The target is a type IV toxin-antitoxin system AbiEi family antitoxin domain-containing protein from Verrucomicrobium sp. 3C.

Target sequence: MNAIRVYAKLSSLRWPLFSTRDAAAICGMTIKAASKALSRFAAEGLLTRMVRGFWVVIPDRLSDLSLAEPLIGMPSYVSLLSALSFHGMITQVPQDVYSMTVGRSRKIDTPEGVYAFHHCEPDWFFGFDLPTENPWLKIATPEKALLDVFYLRRFTRRLEFSALPEVDLPKGFSWNRLRSWAKRKGLLAHVDDFERKQAASEGCLGHCL

Starting minibinder: MSEEEEFKKEARDSLIKSVLYKAFYKLARLELRGDSEKNARFMRELKRLIEESLKKGMSYDEIWEKAFELAEKFVE

In silico complex, binder last:
């Protein structure tokens, strides 16, 4: 298969990320031949090597948020400040893409940006939606994005988790949902404190729950 | 079902959805490439099928088989 047909076939898949092995299997070529072709396409600016052995076709790239899970190779979802920003709950746009994962915590540096992953226990892997048909684009709900911040505060004093910026609650935000999920990991005290702070910023008298 | 068992089921169901959606998205793009409307319709029907099956308490293997049957209809 000539180089033009290889590139056309890979770009037509509209996968967020593919490996050298994926390309070899799809195009019916050896892994060595696929590696050479992909490296040439990257040198020509037709695609990007995100990490060793993994590639993105630039014209067909899905959103930056959808690249997180393929990069880590473990179940994950976008959460924390990235999900809060996605829902319009904070005005800041974080430089890194923040995700929760059942895998080990780590950061992955790529030419397209930094992807930070924070471990969650397997029974905490829930509370996200797929806003599009793309199954790699998983975004924590407003409630779970907040709870994931509280969840991580128990394990780290990193600045991005020690203090939230001012938070605006979106339409459909559910205090009942927040409390129900918080109960699973003993986070109700964090929710009580958050609700008290929200009531104080609104100028309301005596709201404590 | 205990509160703890209910919580574990929700997490397990979320992992199952994550795995199946990705696997069948890749399959659809390989088999239905060039037909974006058919791919989108397949993914919508797949989401409904998986969510309904999990609600009924079906196992991963049972859901996988139903999803594969659905995919075969879209390839034909």
């Amino acid at each position: 298969m000539n180089a033009i047909r290889v590139y056309a076939k890979l770009s037509s898949l509209r996968w967020p990320l593919f490996s050298t092995r994926d390309a070899a299997a799809i195009c019916g070529m050896t892994i060595k031949a696929a590696s050479k072709a992909l490296s040439r396409f990257a040198a020509e600016g037709l695609l990007t090597r995100m990490v060793r052995g993994f590639w993105v076709v630039i014209p067909d790239r899905l959103s930056d948020l959808s690249l997180a899970e393929p990069l880590i190779g473990m179940p994950s979802y976008v959460s924390l400040l990235s999900a809060l920003s996605f829902h319009g709950m904070i005005t800041q746009v974080p430089q890194d893409v923040y995700s929760m994962t059942v895998g080990r915590s780590r950061k992955i540096d790529t030419p397209e940006g930094v992807y930070a992953f924070h471990h969650c226990e397997p029974d905490w892997f829930f509370g996200f939606d797929l806003p599009t048909e793309n199954p790699w684009l998983k975004i924590a709900t407003p409630e779970k994005a907040l709870l994931d911040v509280f969840y991580l505060r128990r394990f780290t004093r990193r600045l991005e988790f020690s203090a939230l910026p001012e938070v605006d609650l979106p339409k459909g935000f559910s205090w009942n949902r927040l409390r129900s999920w918080a109960k699973r990991k003993g986070l109700l005290a964090h929710v009580d404190d958050f609700e008290r702070k929200q009531a104080a910023s609104e100028g309301c008298l005596g709201h404590c729950l | 079902m205990s509160e703890e068992e209910e919580f574990k089921k929700e997490a397990r169901d979320s992992l199952i959805k994550s795995v199946l959606y990705k696997a069948f998205y890749k399959l659809a793009r390989l088999e239905l490439r060039g037909d974006s409307e058919k791919n989108a319709r397949f993914m919508r029907e797949l989401k409904r099928l998986i969510e309904e099956s999990l609600k009924k308490g079906m196992s991963y293997d049972e859901i996988w088989e139903k999803a594969f049957e659905l995919a075969e209809k879209f390839v034909e």

The structures and outcomes here reflect how a prediction model sees the interface; none is a lab measurement.

The first candidate carries the binder mutations p.Lys22Ile and p.Arg29Asn, and predicted binding is much stronger. Ile22, on the first helix, gives up a salt bridge to target Glu69 but removes a positive charge near target Lys138, while staying against Pro135 and Trp136. Asn29 trades a salt bridge to target Glu133 for hydrogen bonds to Trp15 and the Leu13 backbone. Either change could be responsible, and the pair enters the parent sequence, on which new candidates are built.

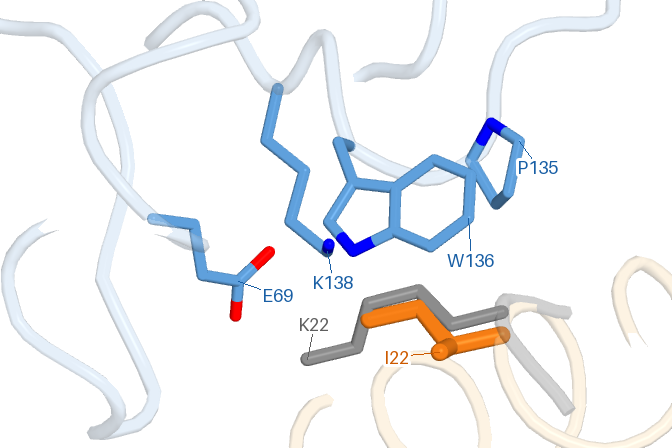
The p.Lys22Ile site, with the old side chain gray, the new one orange, and target Glu69, Pro135, Trp136 and Lys138 blue. Only one of the repeated predictions is pictured each time, with dashes for its possible hydrogen bonds; the text goes by what most predictions agree on, which may be fewer bonds.

With p.Ala11Lys and p.Ala40Arg, the next candidate comes out far behind in the prediction. Binder Ala11 rests against target Asp123, while Ala40, on the second helix, only grazes target Glu133. The mutant cannot be placed reliably on the target. Lysine may be too long for position 11, but the two effects cannot be separated.

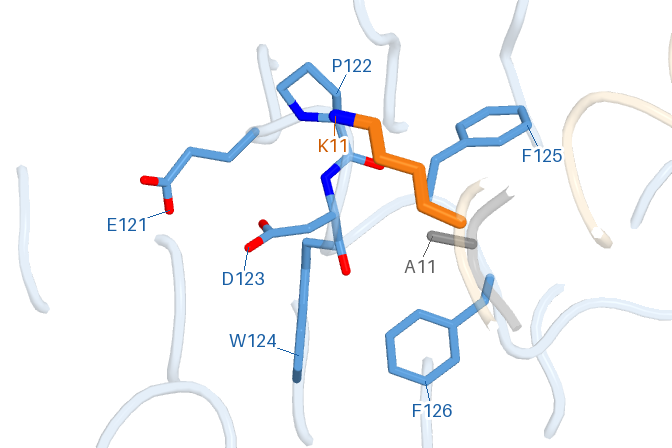
The p.Ala11Lys mutation, overlaid on the parent pose beside target residues Glu121 through Phe126.

Combining p.Ala11Tyr with p.Ser18Thr makes predicted binding much weaker, again with no trustworthy arrangement of the complex. In the parent sequence, Ser18 hydrogen-bonds to target Glu69 and Lys138. Threonine's extra methyl could disturb those bonds, or tyrosine could crowd target Asp123.

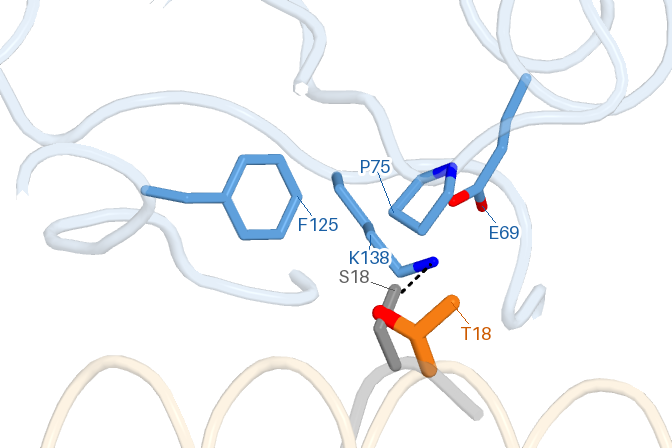
The p.Ser18Thr site among target Glu69, Pro75, Phe125 and Lys138.

The pair p.Glu3Asp and p.Tyr25Val is expected to hurt considerably. Binder position 3 exchanges a glancing contact with target Lys183 for a backbone hydrogen bond with Arg184. Val25 still meets target Trp15 and Trp136 but no longer reaches Pro135, and binder Lys26 loses Trp15. Despite new contacts elsewhere, thinner coverage of this patch may matter, as may the shorter acid.

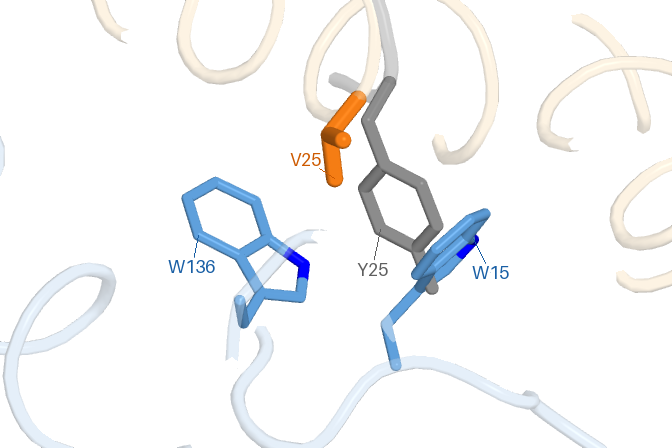
The p.Tyr25Val site with target Trp15 and Trp136, the earlier binder superimposed on the new pose.

On its own, p.Lys26Met leaves predicted binding about the same. Both side chains lie against target Trp15 and Trp136, suggesting that a long chain serves here with or without a charge. Binder Ile22 gains contact with target Glu69, while binder Asn29 loses its hydrogen bond to Trp15. The parent sequence keeps lysine.

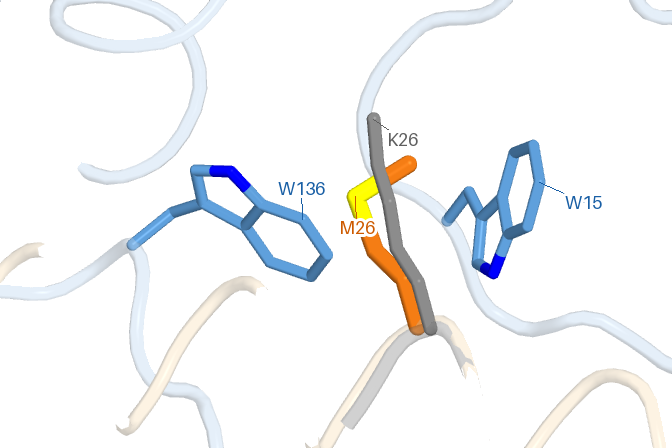
The p.Lys26Met mutation beside target Trp15 and Trp136.

A candidate with p.Glu3Gln and p.Tyr21Phe falls far behind in the prediction. One mutation removes a charge and the other a hydroxyl, yet position 3 still skims target Lys183 and ring 21 still lies on target Leu130. The contacts do not explain so large a drop.

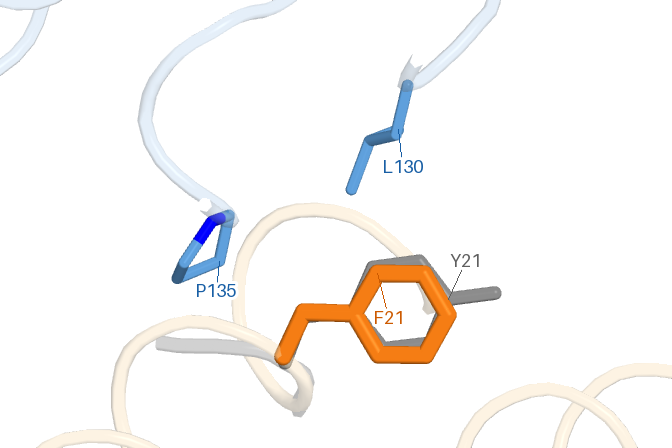
The p.Tyr21Phe site with target Leu130 and Pro135.

With p.Tyr25Trp, predicted binding is weaker. The larger ring keeps the same target partners, Trp15, Pro135 and Trp136. Binder Met43 now reaches Pro135, but binder Ser18 loses its hydrogen bond to target Lys138. Perhaps the added bulk changes how the helix sits, and tyrosine stays.

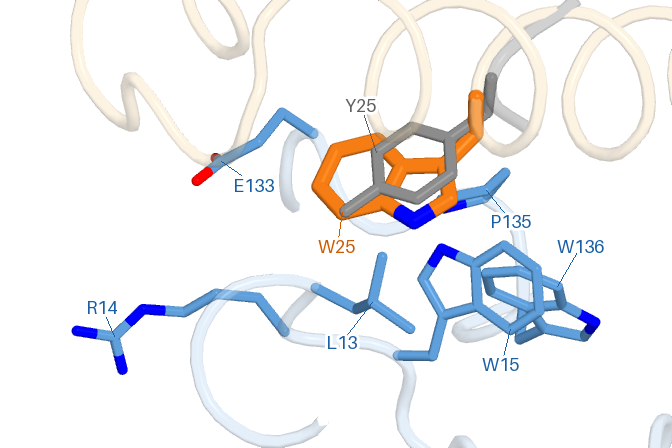
The p.Tyr25Trp mutation amid target residues including Trp15, Pro135 and Trp136.

In the binder's loop, p.Arg33Asn comes out about level in the prediction and is not kept. Arginine sits near the like-charged target Lys9, whereas asparagine makes no lasting contact. Relieving that repulsion seems to offer little by itself.

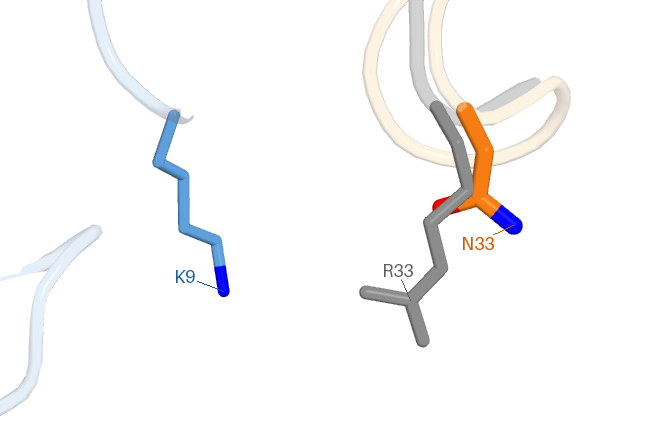
The p.Arg33Asn site and target Lys9.

Together, p.Val19Tyr and p.Arg33Gly are expected to help. Val19 has no consistent partner, but Tyr19 reaches target Pro75, and aromatic rings pair well with proline. Gly33 lightly brushes target Lys9, Ser12, Leu13 and Ile26. The binder also shifts: its Glu3 hydrogen-bonds to target Ser180, its Phe7 meets Trp181 and its Leu15 meets Val102, while some contacts go, including the bond from its Ser18 to Glu69. Since removing the charge at 33 made little difference before, the new ring or a more flexible loop are likelier causes. Both mutations join the parent sequence.

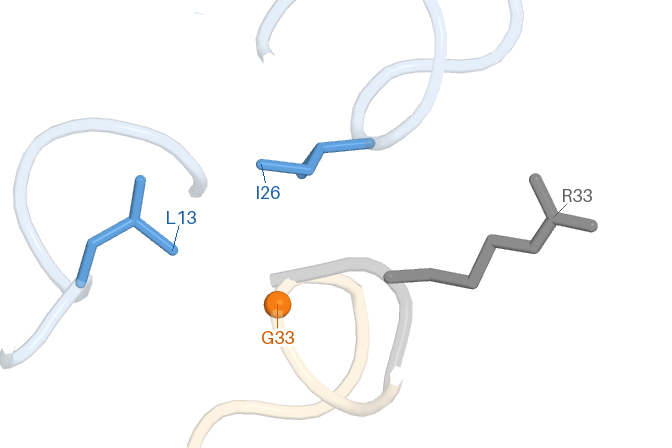
The p.Arg33Gly site with target Leu13 and Ile26, the earlier binder superimposed on the new pose.

Next, p.Glu3Ile weakens predicted binding. Isoleucine cannot replace glutamate's hydrogen bond to target Ser180 and finds no stable partner. Farther along the helix, binder Ile22 and Lys26 both lose target Trp15. Aspartate and glutamine also appeared here in losing pairs, so glutamate's length and charge may both count.

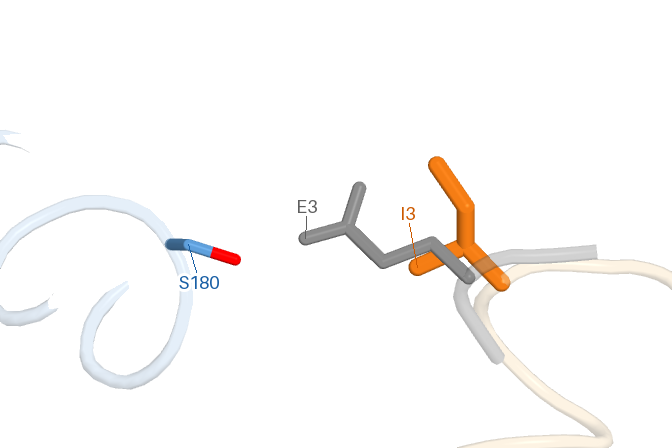
The p.Glu3Ile site and target Ser180.

On the second helix, p.Met43Tyr comes out ahead in the prediction. Both residues lie against target Arg14, but a flat aromatic ring may suit arginine's guanidinium group better. Binder Tyr25 also gains contact with Arg14. This candidate becomes the parent sequence.

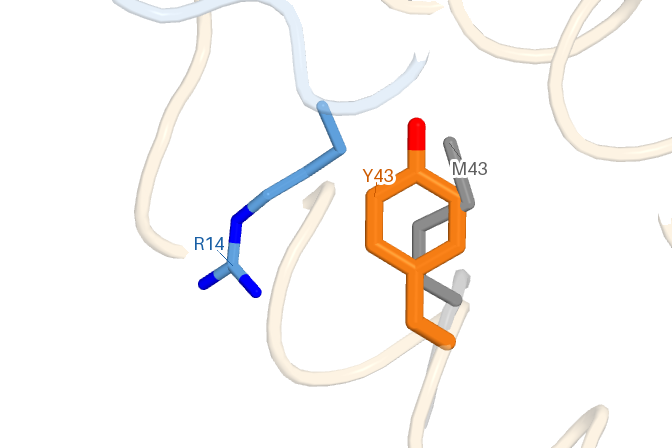
The p.Met43Tyr mutation next to target Arg14.

Predicted binding is much weaker with p.Asn29Val. Asparagine touches target Leu13 and hydrogen-bonds to the Trp15 backbone. Valine leans on Trp15, but its side chain cannot make that bond, a plausible reason for the drop. Binder Ser18 also loses its bond to target Lys138, and a new salt bridge from binder Lys26 to target Asp22 does not compensate.

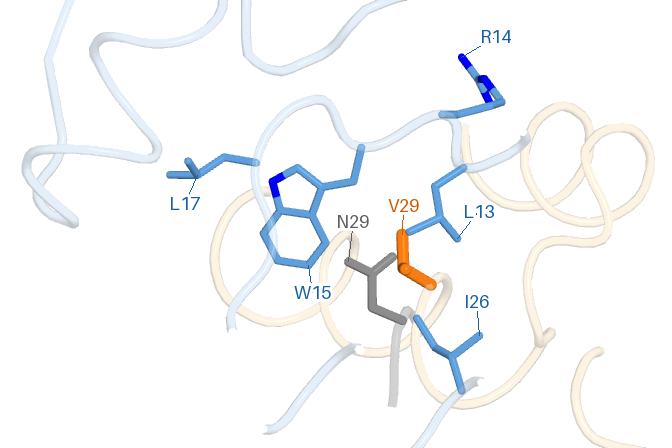
The p.Asn29Val site with target Leu13, Arg14, Trp15, Leu17 and Ile26.

The combination of p.Leu15Ser and p.Tyr43Gln is expected to hurt badly, and yields no dependable binding geometry. Binder Leu15 nestles among target Pro75, Val102, Pro122 and Phe125, a hydrophobic patch that small, polar serine would probably fill poorly. Glutamine meanwhile removes the ring beside target Arg14, so either loss could contribute.

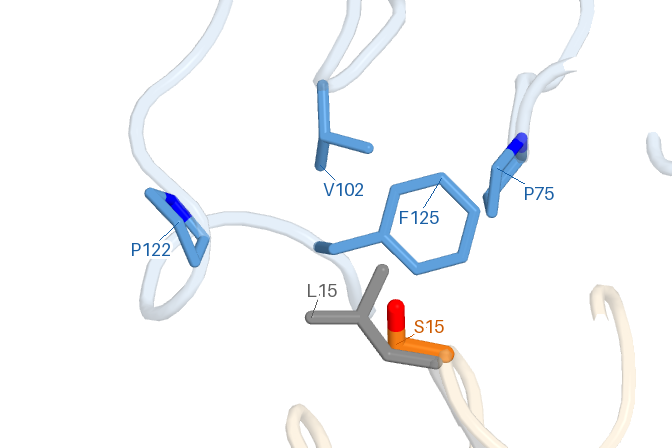
The p.Leu15Ser mutation, overlaid on the parent pose among target Pro75, Val102, Pro122 and Phe125.

With p.Tyr21Glu and p.Tyr25Gly, predicted binding is essentially unchanged. Glycine gives up the ring's contacts with target Arg14, Trp15, Pro135 and Trp136, only grazing the tryptophans. However, Glu21 keeps contact with Pro135 and adds a salt bridge to target Lys138, while binder Tyr43 reaches Trp136. These gains may offset the missing ring. Neither mutation is carried forward.

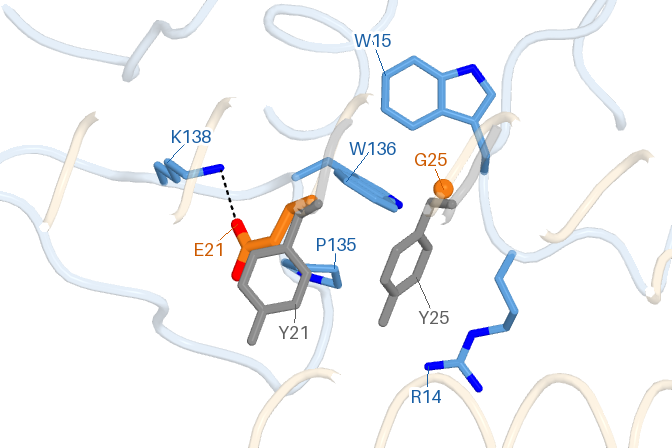
The p.Tyr25Gly and p.Tyr21Glu sites with target Arg14, Trp15, Pro135, Trp136 and Lys138.

The mutation p.Glu4Tyr lands far behind in the prediction. Binder Glu4 forms a salt bridge with target Arg184, which tyrosine scarcely reaches, and binder Ile22 also loses target Trp15. Unlike Arg14, this arginine appears to be poorly served by a ring and to need its charged partner.

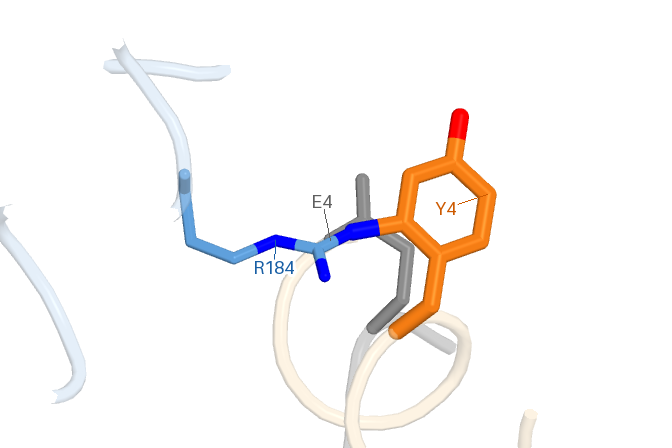
The p.Glu4Tyr site and target Arg184.

The best design overall carries p.Val19Tyr, p.Lys22Ile, p.Arg29Asn, p.Arg33Gly and p.Met43Tyr. Its interface is modelled with confidence, and its predicted binding is much stronger than that of the starting minibinder.

Final sequence: MSEEEEFKKEARDSLIKSYLYIAFYKLANLELGGDSEKNARFYRELKRLIEESLKKGMSYDEIWEKAFELAEKFVE

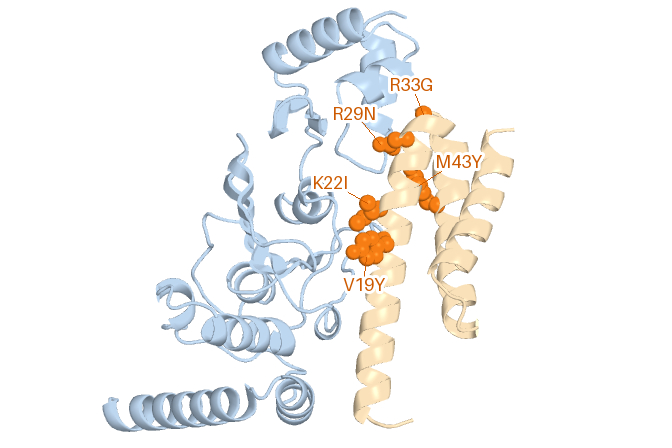
The final complex, with the target pale blue, the binder pale orange, and side chains that differ from the start as orange spheres.

For this target, the predictions favor a long helix with a hydrophobic face and polar anchors at both ends. At one end, binder Glu3 and Glu4 engage target Ser180 and Arg184. At the other, binder Asn29 hydrogen-bonds to the target's Trp15 backbone. Single mutations support all three, as well as a second-helix tyrosine at 43 against target Arg14.

Between the anchors, binder Phe7 covers target Phe126 and Trp181, while binder Leu15, Tyr19 and Ile22 gather around target Pro75. Small residues at binder positions 11 and 18 and a loop glycine at 33 complete the favored design, though none of these choices is tested alone.

The predictions argue against swapping the polar anchors for hydrophobic or aromatic residues, and against enlarging binder Tyr25 to tryptophan. Less certainly, they disfavor bulk at 11 and a small polar residue at 15. There is more freedom at 26, where methionine is tolerated, and even the ring at 25 appears dispensable when glycine there is paired with glutamate at 21.